# Designing a minibinder for AhpF

How can a helix grip a surface where charged side chains, exposed backbone and oily patches lie side by side? Polar groups that give up water need new partners, while nonpolar ones need a close fit. That is the problem at this site on the bacterial protein AhpF, approached here with an 88-residue minibinder. Nothing is measured in a lab: the structures and the outcomes alike are computer predictions.

Target sequence: MIQIDVPGFGELRLSHLVMDYNGTMACDGRLIDGVEALVRKVAQDLEVHVVTADTFGRVAQAVEGLPVSLHILGRKAQDLAKKEYVTTLGTSAVVSMGNGRNDGPMLKASRLGIALVQDEGASVTTLVSADIVCKEISHALALLLNPERLVATLRT

Starting binder: MRMEEMLERFLRFVRWIVREMRGFMERRDRRIDREIEEFLRSGRGGDGLMEFMRRVMEDFKERVETQVELKMRDMEVFLEDMREELEA

The binder's helix 1 reaches from target F56, past the strand holding S69 to I72, to E47 and Q44. Helix 2 runs from target E47 past Y85 and T88 to R75. Each variant is made from the baseline, the best design so far, and compared with it.

## Helix 1 and the region around target E47

Is E20→Q + R31→L + R63→F expected to increase affinity?

Result: No; a large decrease is expected. In the baseline, binder E20 and R31 hydrogen-bond to the backbone of target L70 and Q44 respectively, and R63, on helix 2, forms a salt bridge with target E47. The variant cannot be placed reliably on the target, and we cannot single out one change. The baseline stays.

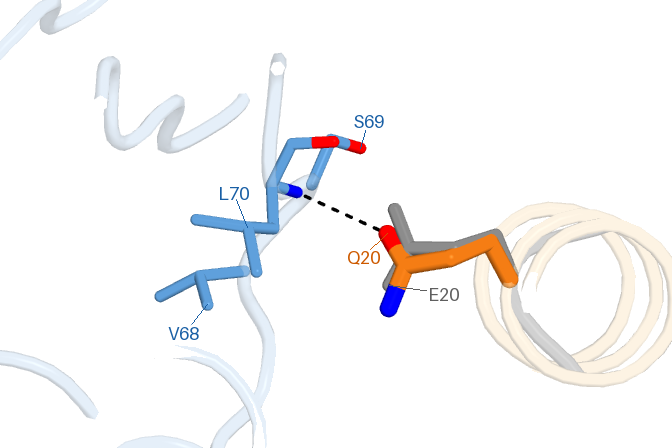
E20→Q beside target V68, S69 and L70, with the old side chain gray, the new one orange and target residues blue. Here and below, any dashes link polar atoms that lie close in one sampled model; the text follows the consensus of the predictions, so the two can differ.

Claim: F24→R + R28→K + R63→F binds about as well as the baseline. True or false?

Result: False; it is predicted to bind far worse, and is dropped. Binder F24 only grazes target E47 and S69, but R28 and R63 both pair with E47's negative charge. Altering both partners may be costly, though there is no dependable model of the new contacts to confirm it.

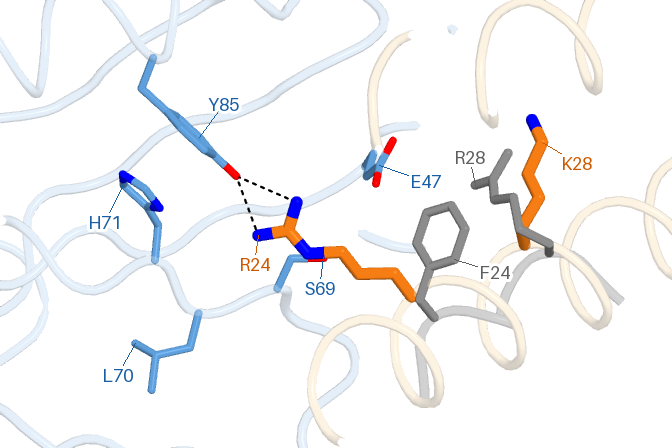
F24→R and R28→K with target E47, S69, L70, H71 and Y85.

If we introduce G23→N, does binding go down?

Result: No, predicted binding holds about steady. Neither glycine nor asparagine makes lasting contact with the target from this helix 1 position. Binder E20 stops resting against target L70, at no evident cost. The baseline keeps G23.

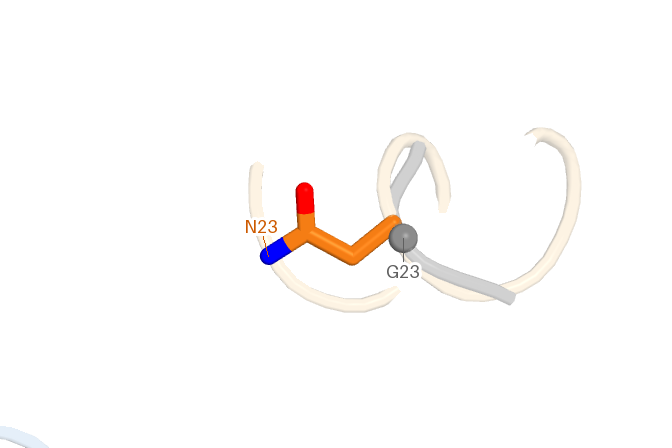
G23→N, with no target residue near enough to be drawn.

Does R63→F alone weaken binding?

Result: Yes, it is predicted to. Arginine lies against target E47 and forms a salt bridge, whereas the uncharged ring hardly reaches it. The lost charge pair is the likely cause. The earlier variants containing R63→F fall further, so their other changes probably add to the damage in those combinations. We keep R63.

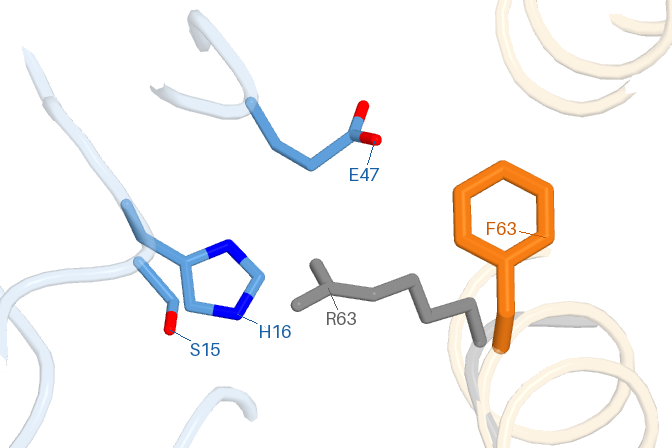
R63→F with target S15, H16 and E47.

## Along the target's strand

Would F13→W + E20→L + D81→A be expected to raise or lower binding?

Result: Lower it, most likely by a lot. Binder F13 leans on target F56, E20 bonds to the strand's backbone, and D81 pairs with target R75. Tryptophan needs more room, and neither leucine nor alanine offers a polar side chain. Any of these could matter, but the variant's placement is too uncertain to say, and the baseline stands.

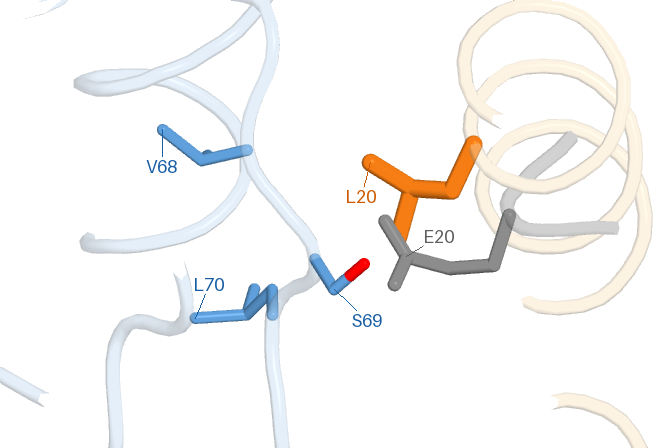
E20→L with target V68, S69 and L70.

What about D74→E: good idea or bad idea for binding?

Result: Bad idea by the prediction; binding drops. Binder D74, on helix 2, sits against target H71 and hydrogen-bonds to the backbone of I72. Glutamate, one carbon longer, bonds to H71 instead. Farther along, binder V77 loses target L73 and G74, and binder E84 trades target R75 for K76. The extra reach may nudge this end of the helix out of place, and the change is discarded.

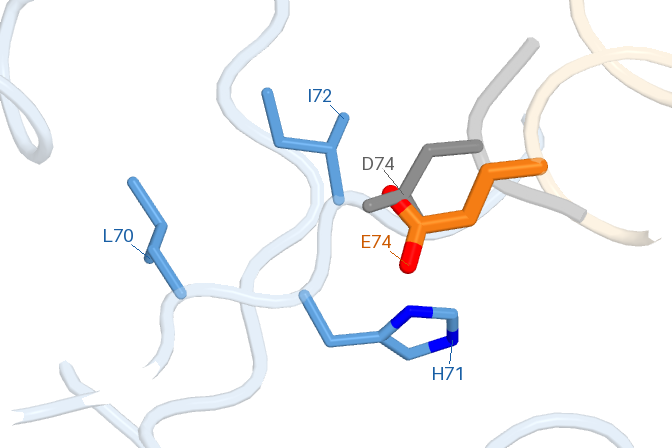
D74→E with target L70, H71 and I72.

Should we expect higher affinity from E20→R + R27→K + L70→W?

Result: No; a steep decrease is expected. Besides E20's backbone bond, this puts two sets of contacts at risk. Binder R27 lies over target P67 and V68, hydrogen-bonding to V68's backbone and to S69, a network that lysine may struggle to copy. Binder L70 nestles against target Y85 and T88, where tryptophan may be too bulky. No trustworthy complex emerges to separate these possibilities, and nothing is kept.

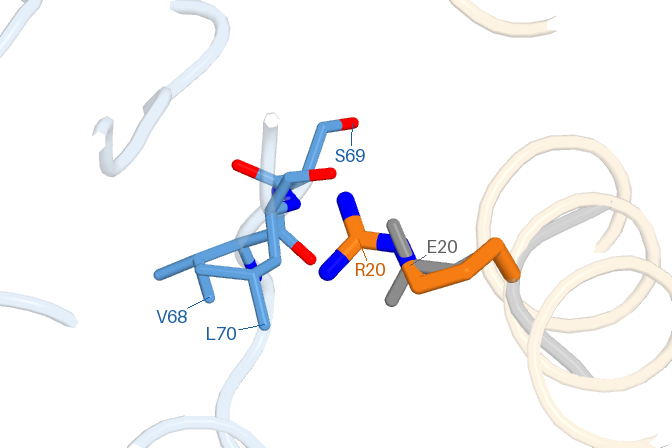
E20→R, overlaid on the baseline's pose, with target V68, S69 and L70.

Claim: the D74→I variant and the baseline bind about equally. True or false?

Result: False; the variant is predicted to bind better. Isoleucine gives up the hydrogen bond to target I72 but fits against F56, H71 and I72 together. A nonpolar side chain plausibly suits these rings and hydrocarbons better than aspartate or glutamate, whose charges are costly to remove from water. The gain comes although binder K71 loses its bond to target L70's backbone, and binder E20 and R63 lose their packing against target L70 and E47. D74→I joins the baseline.

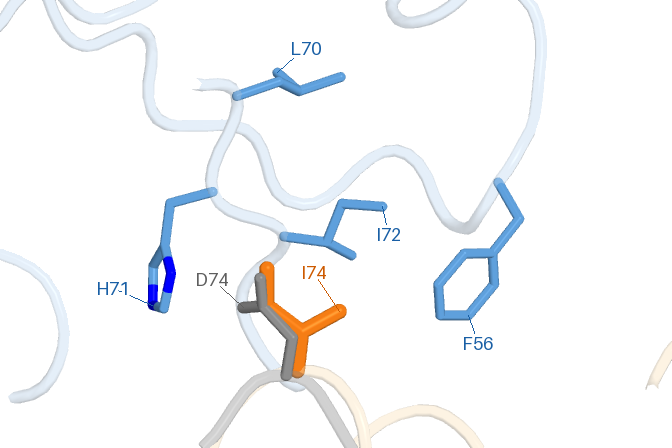
D74→I with target F56, L70, H71 and I72.

## The middle of helix 2 and its neighbours

If we now introduce L70→H in the binder, does binding go down?

Result: Yes, predicted binding drops sharply. Leucine covers the ring of target Y85 and the nearby T88; with histidine, the binder finds no convincing position. Since this is the only change, we can infer that a flat, more polar ring is a poor substitute on this patch. Leucine stays.

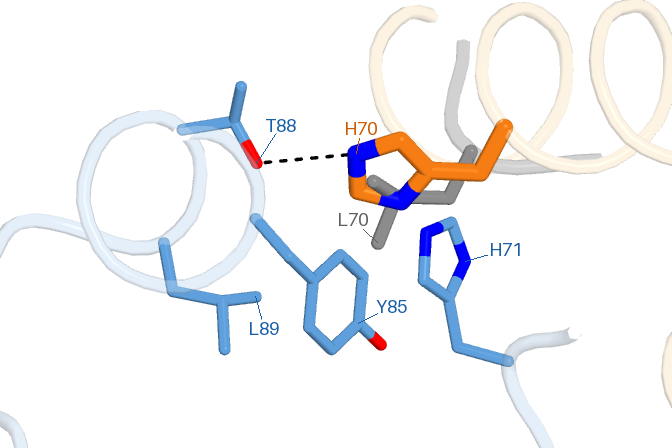
Binder L70→H with target H71, Y85, T88 and L89.

Does R63→F + L70→H + R73→Q weaken binding?

Result: Yes, severely, according to the prediction. Two of these changes are already unfavorable alone. The third shortens binder R73, which touches and hydrogen-bonds to target T88. The new contacts cannot be read with confidence, and the effect of R73→Q itself remains unknown. The baseline is unchanged.

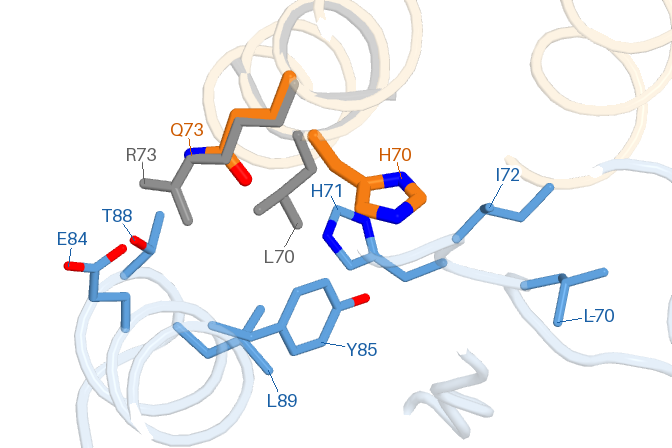
Binder L70→H and R73→Q, overlaid on the baseline's pose, with target L70, H71, I72, E84, Y85, T88 and L89.

Relative to the baseline, would F13→W + R27→Y + I74→L raise or lower binding?

Result: Lower it greatly, the prediction says. Binder F13 and I74 both touch target F56, so two neighbours of that ring change shape at once. Tyrosine is also unlikely to reproduce R27's hydrogen bonds to target V68 and S69. Without a reliable structure these remain suspicions, and we set all three changes aside.

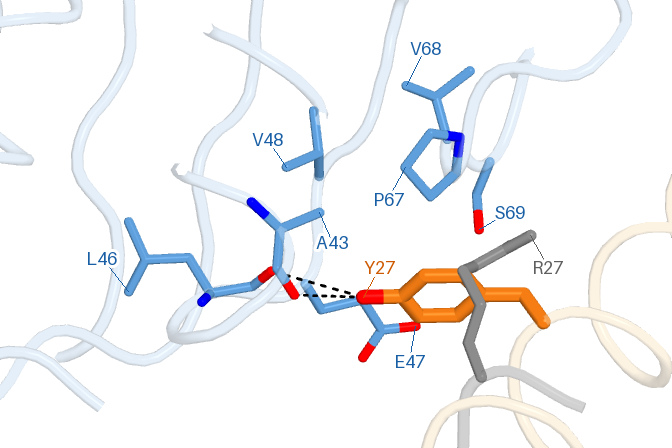
R27→Y with target A43, L46, E47, V48, P67, V68 and S69.

## The two ends of the interface

And E20→Q + R31→L + R55→S: good idea or bad idea?

Result: Good idea; predicted affinity rises. Binder Q20 retains the hydrogen bond to target L70's backbone. L31 gives up arginine's bond to target Q44 and settles against D45 and L46, while position 55 has no steady contact before or after. Binder R63 gains hydrogen bonds to target S15 and H16, although binder E38 comes close to the like charge of target D45.

Recall that E20→Q + R31→L fares badly alongside R63→F in the starting design. Those changes may depend on R63, but R55→S and D74→I also distinguish the two variants, so the credit belongs to the set. All three changes enter the baseline.

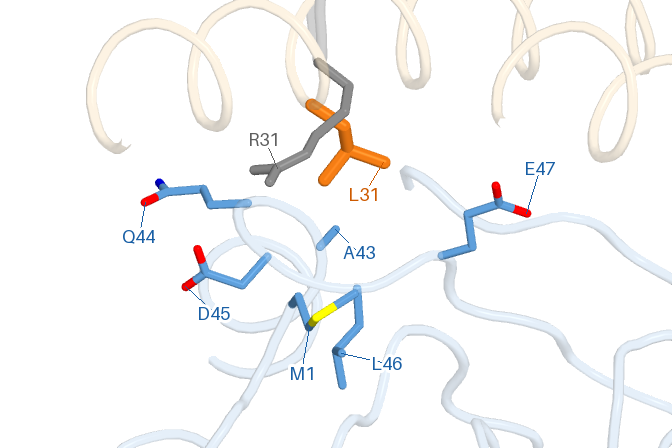
R31→L with target M1, A43, Q44, D45, L46 and E47.

Is V77→F + F78→Y + E84→D expected to increase affinity?

Result: No; a large decrease is expected, and the contacts do not explain it. At this end of helix 2, F77 still meets target L73 and G74, and D84 still pairs with target R75. Y78 presses on target F56, which F78 only brushes, and binder L70 gains contact with target H71. Despite the added contact, the baseline prevails.

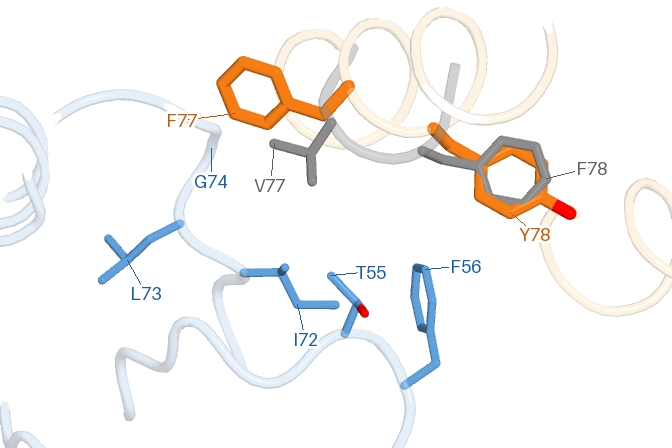
V77→F and F78→Y with target T55, F56, I72, L73 and G74.

Claim: L31→V + R34→Y + R63→L leaves binding about the same. True or false?

Result: False; computed binding is far worse. Valine shortens the side chain touching target D45 and L46, and tyrosine replaces an arginine that merely skims Q44 and D45. Leucine at 63 can supply neither the salt bridge to target E47 nor the bonds to S15 and H16. That loss would fit the R63→F result, but no change is isolated and no credible complex is found. None is adopted.

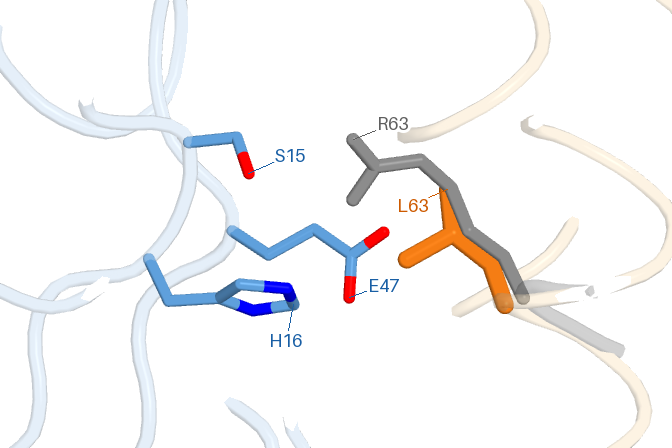
R63→L, overlaid on the baseline's pose, with target S15, H16 and E47.

## The patch at target Y85 and T88

If we introduce L70→Q in the binder, does binding go down?

Result: Yes, it is predicted to fall steeply. Leucine's fit against target Y85 and T88 gives way to an uncertain arrangement. Glutamine is flexible and similar to leucine in size, yet fares like histidine, which suggests that polarity is their shared problem. The baseline keeps leucine.

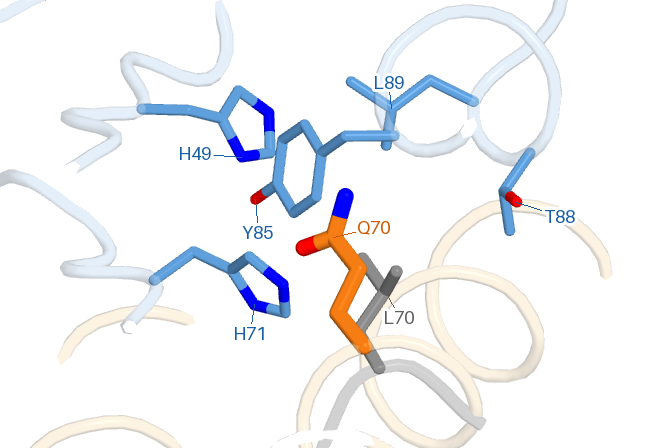
Binder L70→Q, overlaid on the baseline's pose, with target H49, H71, Y85, T88 and L89.

## The whole interface

The best design carries E20→Q + R31→L + R55→S + D74→I. It is predicted to bind far better than the start, with a confidently modelled interface.

Final binder: MRMEEMLERFLRFVRWIVRQMRGFMERRDRLIDREIEEFLRSGRGGDGLMEFMRSVMEDFKERVETQVELKMRIMEVFLEDMREELEA

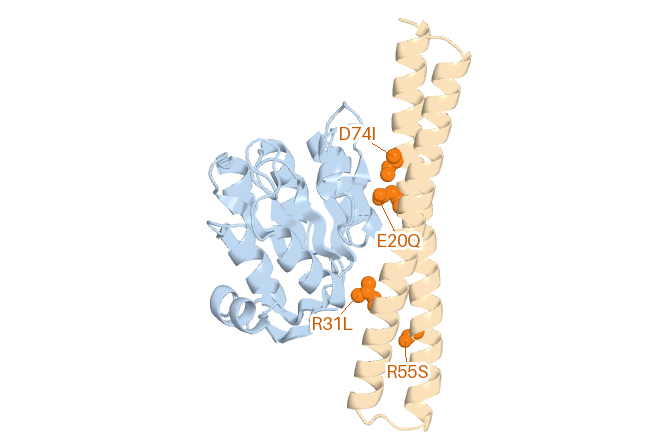
The final complex, with the target pale blue, the binder pale orange and the side chains that differ from the start as orange spheres.

So what does this target want? The predictions most clearly favor aliphatic side chains in the middle of helix 2: leucine at binder position 70, against target Y85 and T88, and isoleucine at 74, which in the final model rests on target H71. They also favor arginine at 63, pairing with target E47 and hydrogen-bonding to S15 and H16.

Other positions contribute contacts but are not tested singly. The binder's aromatic F13 and W16 cover target F56, while Q20 and R27 hydrogen-bond to exposed backbone. Nonpolar L31 meets target D45 and L46, and V77 meets target L73 and G74. Binder T66 and R73 engage target T88, and binder R28 and E84 complement the charges of target E47 and R75.

The predictions argue against polar residues at binder position 70, acids at 74 and nonpolar replacements for R63. Less certainly, because the evidence comes from combinations, they discourage replacing R27 or enlarging F13, V77 and F78. Overall, they favor a snug nonpolar centre, with partners for the target's charges and backbone around it.